Designing an antibody against a Stage 0 sporulation protein A homolog

The target is the Stage 0 sporulation protein A homolog from Eubacteriales, possibly just one domain of it: MDELTGMLKGGDDYIMKPYQPPILLARIAAVLKRTKGASLKETLLFTHKGVELDVSRCLLRAGKESAELTKNEMKILHRLFQKPGQYVPRMELIEYLWQNNIFIDDNTLSVHVTRIREKLKAMNVTDFIGTKRGVGYRI

The starting antibody Fv, with heavy and light chains each numbered sequentially: VH: QVQLQESGPGLVKPSETLSLTCTVSGGLFDNYEWSWIRQPPGKGLEWIGYIDDDEDTNYNPSLRSRVTISVDTSKNQFSLKLSSVTAADTAVYYCARASPSEVSDHFKMDIWGQGTMVTVSS VL: DIQMTQSPSSLSASVGDRVTITCQASQDIRSSLNWYQQKPGKAPKLLIYDASRLYTGVPSRFSGSGSGTDFTFTISSLQPEDIATYYCQQDKNNVFTFGLGTKVDIK

All structures and binding outcomes here are computational predictions, and none has been measured.

1. Q: Heavy V103 hydrogen-bonds through its backbone to target T114, and heavy F107 rests against target T131 and R133. Heavy D105 forms a salt bridge with target R90 and contacts S110, T131 and Y137, while heavy P100 has no lasting contact. With heavy P100→K, V103→N, D105→Y and F107→W, is the predicted binder stronger or weaker? A: Much weaker. No reliable binding pose emerges. Together, these replacements may crowd the heavy CDR3 loop.

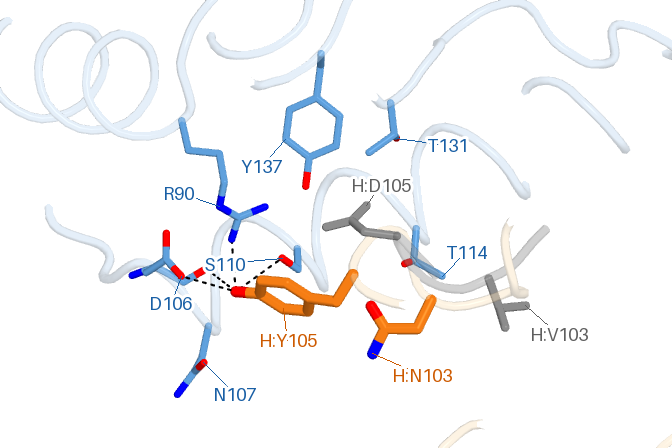
Heavy D105→Y and V103→N near target R90, S110 and T114, with old side chains gray, new ones orange and target residues blue. Each close-up shows one of several predicted models, with close polar atoms joined by dashes; the description keeps to bonds found in a majority of the models.

2. Q: Heavy L28 and D30 make no consistent contact, light R30 grazes target N107, and light F96 lies against target R133. Briefly: heavy L28→S and D30→I, light R30→K and F96→K, and predicted binding? A: Essentially no effect, so the parent sequence stays. Heavy S28 settles against target D127, but light K96 brings positive charge close to target R133. Small gains and losses may cancel.

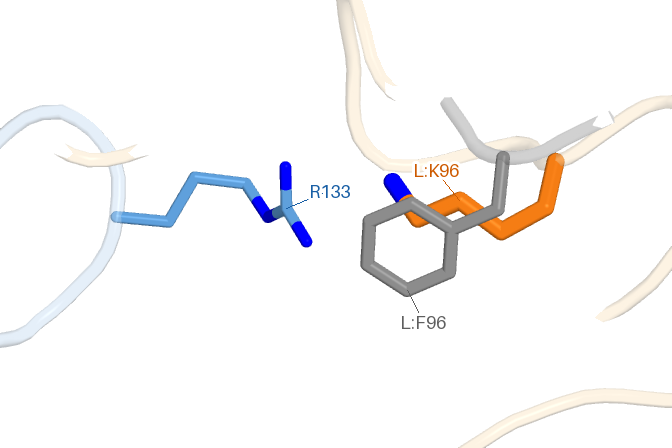
Light F96→K beside target R133.

3. Q: Heavy D53 and D105 pair with target R138 and R90 respectively, heavy P100 has no stable partner, and light N94 brushes target R133. Do heavy D53→P, P100→N and D105→Y with light N94→Y hold the target more firmly than the parent sequence, as modelled? A: No, less firmly, and the pose is uncertain. Removing acids that face target arginines is a plausible cause.

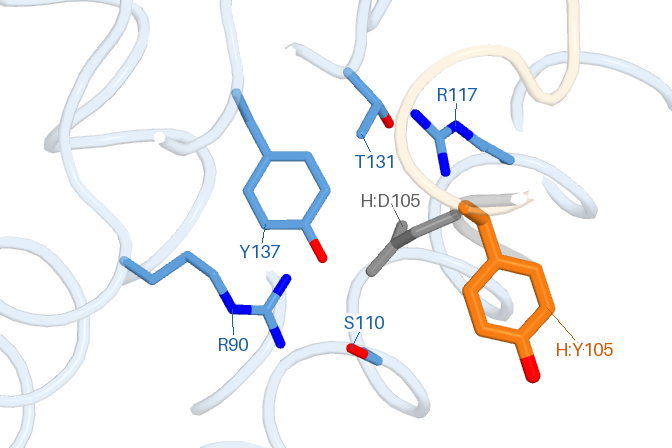
Heavy D105→Y overlaid on the parent pose, near target R90, S110 and Y137.

4. Q: Heavy D53 forms a salt bridge with target R138, heavy D54 with K132 and R138, and heavy D105 with R90. Would heavy D53→A, D54→A and D105→S improve our hit? A: No, a large predicted setback, with no trustworthy pose. Alanine and serine are short and uncharged, so the likely cost is lost charge pairing with this basic surface.

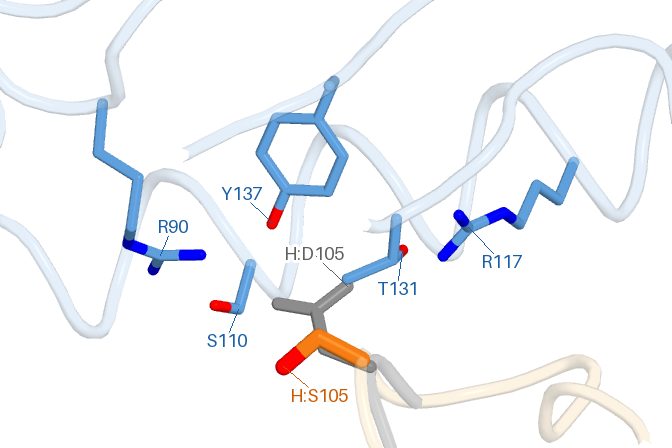
Heavy D105→S overlaid on the parent pose, near target R90, S110 and Y137.

5. Q: Light D91 and F96 meet target R133 by charge and packing respectively, light R30 skims target N107, and heavy D105 pairs with target R90. Would heavy D105→T with light R30→Y, D91→E and F96→Y give a stronger or weaker binder? A: Weaker, by prediction, and the pose is unresolved. Glutamate keeps light D91's charge but lengthens its reach, while threonine cannot form heavy D105's salt bridge. Either could matter.

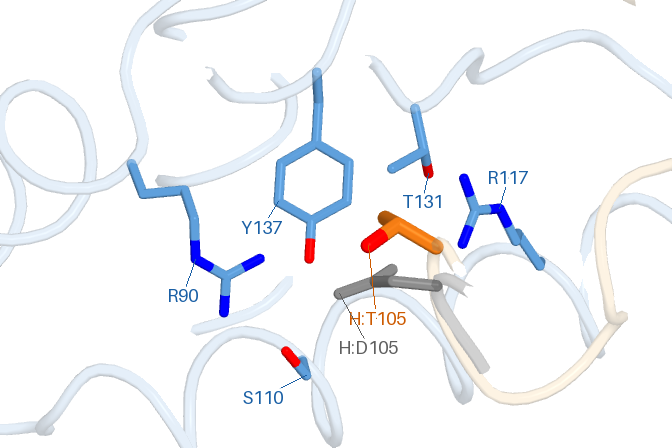
Heavy D105→T overlaid on the parent pose, near target R90, S110 and Y137.

6. Q: Heavy D56 and D105 pair with target K132 and R90, heavy F107 covers target T131 and R133, and light R30 just reaches target N107. What do heavy D56→Q, D105→P and F107→S with light R30→G do to computed binding? A: They impair it severely, leaving no dependable pose. The set removes charges and an aromatic ring, and proline may also distort the loop.

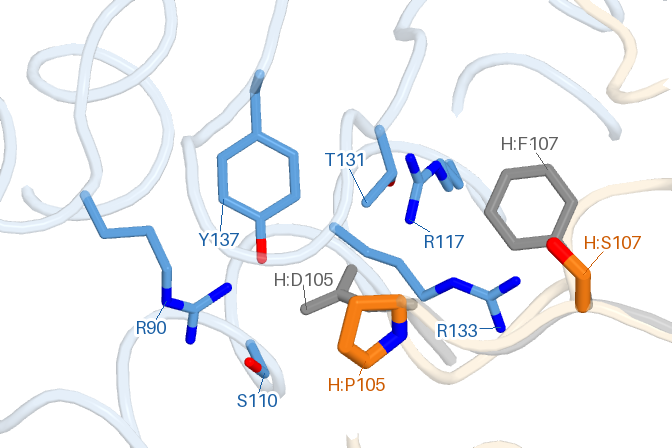
Heavy D105→P and F107→S overlaid on the parent pose, near target R90, T131 and R133.

7. Q: Heavy L28 and F29, in CDR1, have no lasting contact with the target. I'm curious: do heavy L28→S and F29→M leave it more firmly bound? A: Yes, more firmly in the prediction, and this becomes the parent sequence. Neither new residue makes steady contact, and light D91 loses its backbone hydrogen bond to target R133. The contacts don't explain the gain, though the loop's shape may have shifted.

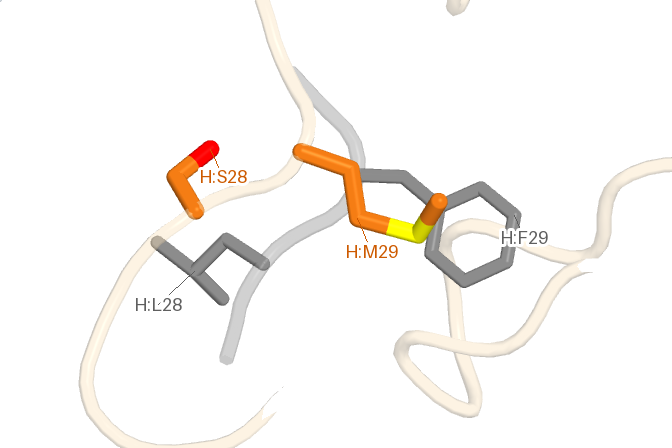
Heavy L28→S and F29→M, with no target residue near enough to draw.

8. Q: In this parent sequence, heavy D105 lies against target R133 and hydrogen-bonds with R133 and G134. Heavy D30 and light S32 and K92 lack stable contacts. Would switching to heavy D30→R and D105→R with light S32→A and K92→Y improve our hit? A: Yes, a large predicted improvement, and all four are carried forward. Heavy R105 forms a salt bridge with target D106 and packs against R90 despite their like charges. Heavy E102, V103 and S104 gain contacts with target T114, V111 and S110 respectively. Heavy R30 sits near the similarly charged target K49, and the new light residues make no steady contact. Arginine's reach may seat CDR3 against the target helix, though this round cannot isolate it.

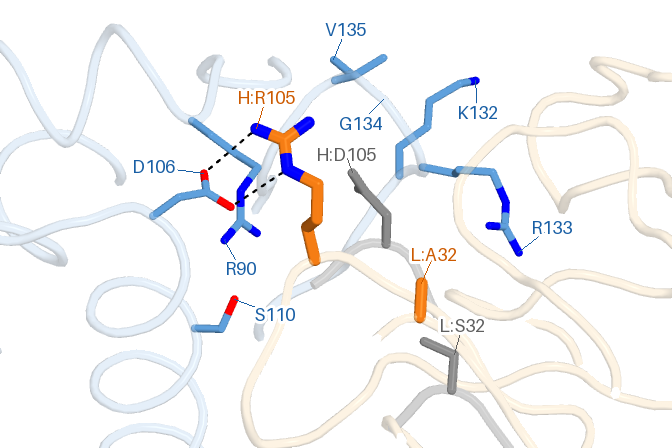
Heavy D105→R and light S32→A, with target R90, D106, S110 and R133.

9. Q: Heavy D52 pairs with target K132, heavy R105 engages target D106 and R90, and light F96 leans on target R133. With heavy D52→N and R105→Q plus light F96→M, is the modelled binder stronger or weaker? A: Much weaker. Heavy Q105 and light M96 still pack on target R90 and R133, but heavy N52 hardly reaches K132 and the bridge to D106 is gone. Neutral amides seem to be poor substitutes for charges here.

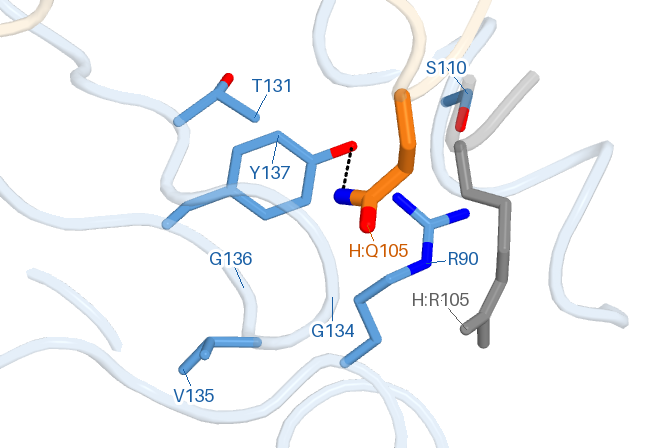
Heavy R105→Q near target R90, S110 and Y137.

10. Q: Heavy V103 packs against target V111, heavy R105 pairs with target D106, and light F96 touches target R133. Briefly: heavy V103→P and R105→D, light F96→K, and expected binding? A: Sharply impaired. Heavy P103 contacts target S110 instead, and heavy D105 only skims target T131, R133 and G134. Light K96 again puts like charge beside R133. That replacement was tolerated in round 2, so lost CDR3 anchoring is the likelier cause.

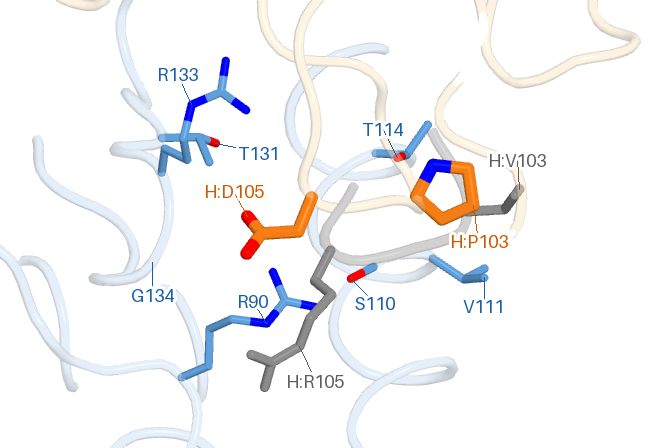
Heavy R105→D and V103→P near target R90, S110, V111 and T114.

11. Q: Heavy E33 and Y50 lie against target R133, with E33 forming a salt bridge. Heavy D54 bonds with target Y87, K132 and R138, and heavy P100 rests on target T131. Do heavy E33→W, Y50→E, D54→Y and P100→H hold the target more firmly? A: No, far less firmly as computed, with no credible pose. Bulky rings replace well-paired acids, and the new glutamate apparently cannot compensate.

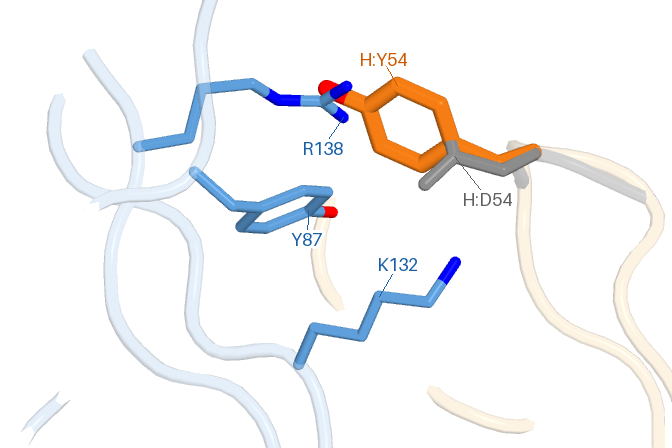
Heavy D54→Y overlaid on the parent pose, near target Y87, K132 and R138.

12. Q: Heavy Y50, P100 and V103 pack against target R133, T131 and V111 respectively. Would heavy Y50→F, P100→E and V103→L improve our hit? A: No, a major predicted setback. Heavy E100 gains a salt bridge with target R117 and a hydrogen bond to T131. But heavy F50 scarcely meets target R133, heavy L103 shifts to target T114, and heavy S104 and F107 lose their holds on target S110 and T131. The new bonds probably come at the expense of the loop's fit.

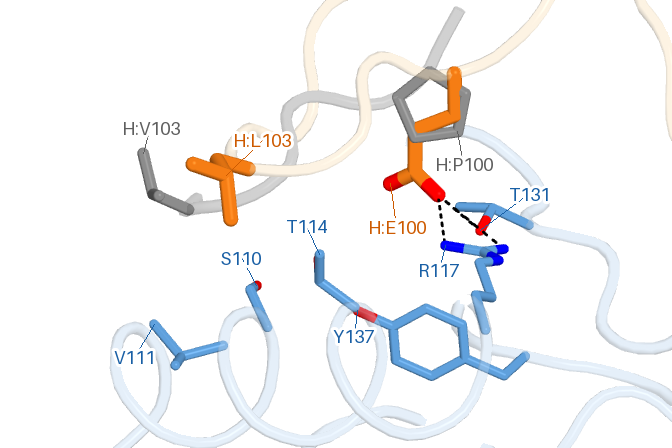
Heavy P100→E and V103→L near target V111, T114, R117 and T131.

13. Q: Heavy E33 and light D91 form salt bridges with target R133, heavy Y50 packs against it, and heavy R105 pairs with target D106. Would heavy E33→R, Y50→F and R105→F with light D91→W be stronger or weaker? A: Much weaker in the prediction, and no pose is convincing. Target R133 loses its acidic partners and is offered another arginine, which would likely repel it. Phenylalanine also cannot pair with target D106.

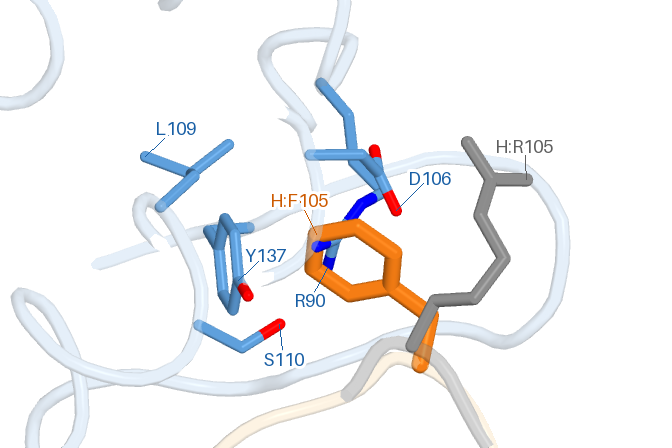
Heavy R105→F overlaid on the parent pose, near target R90, D106 and S110.

14. Q: Heavy H106 and K108 make no consistent contact, while light F96 packs on target R133. What do heavy H106→Y and K108→I with light F96→Q do to predicted binding? A: They improve it, and all three are kept. The new heavy residues still lack steady contacts and light Q96 only brushes target R133, but heavy Y50 gains a hydrogen bond to that arginine. The replacements may help indirectly by adjusting its surroundings.

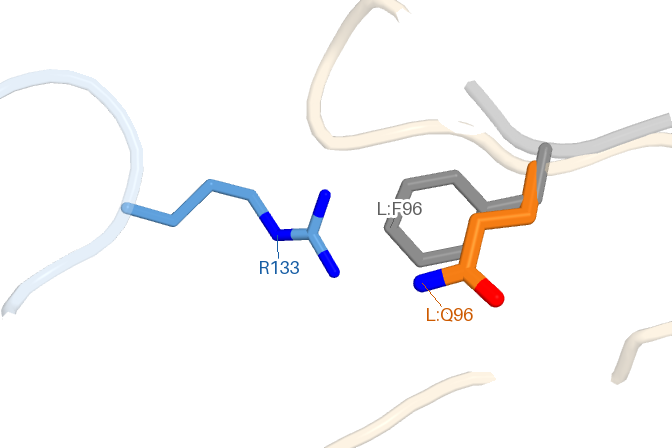
Light F96→Q beside target R133.

The best design overall combines rounds 7, 8 and 14, and has a confidently modelled interface and far better predicted binding than the start: VH: QVQLQESGPGLVKPSETLSLTCTVSGGSMRNYEWSWIRQPPGKGLEWIGYIDDDEDTNYNPSLRSRVTISVDTSKNQFSLKLSSVTAADTAVYYCARASPSEVSRYFIMDIWGQGTMVTVSS VL: DIQMTQSPSSLSASVGDRVTITCQASQDIRSALNWYQQKPGKAPKLLIYDASRLYTGVPSRFSGSGSGTDFTFTISSLQPEDIATYYCQQDYNNVQTFGLGTKVDIK

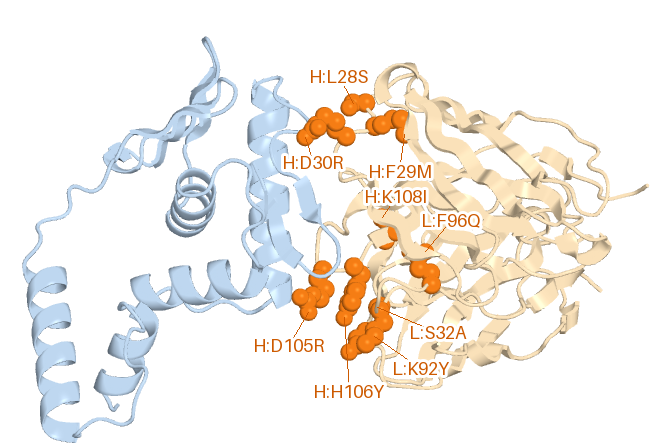
The final complex, with the target pale blue, the binder pale orange and side chains that differ from the start shown as orange spheres.

So what does this target want? The predictions favor acids facing its basic patch: heavy D52, D54 and D56 for target K132, with D54 also reaching R138 and Y87, and heavy E33 and light D91 for target R133. Aromatic heavy Y50 and F107 pack against that same arginine, whereas light 96 can do without a ring. Heavy S28 and N31 offer polar partners for target D127.

In heavy CDR3, they favor a long, positive side chain at 105 to reach target D106, compact P100 and V103 against target T131 and V111, and backbone hydrogen bonds from E102 and S104 to target T114 and S110.

They disfavor neutralizing or reversing the acids around target K132 and R133, putting bulky rings in their place, and trading the CDR3 fit for an extra salt bridge. Every round changes several residues, so these preferences are inferred from combinations.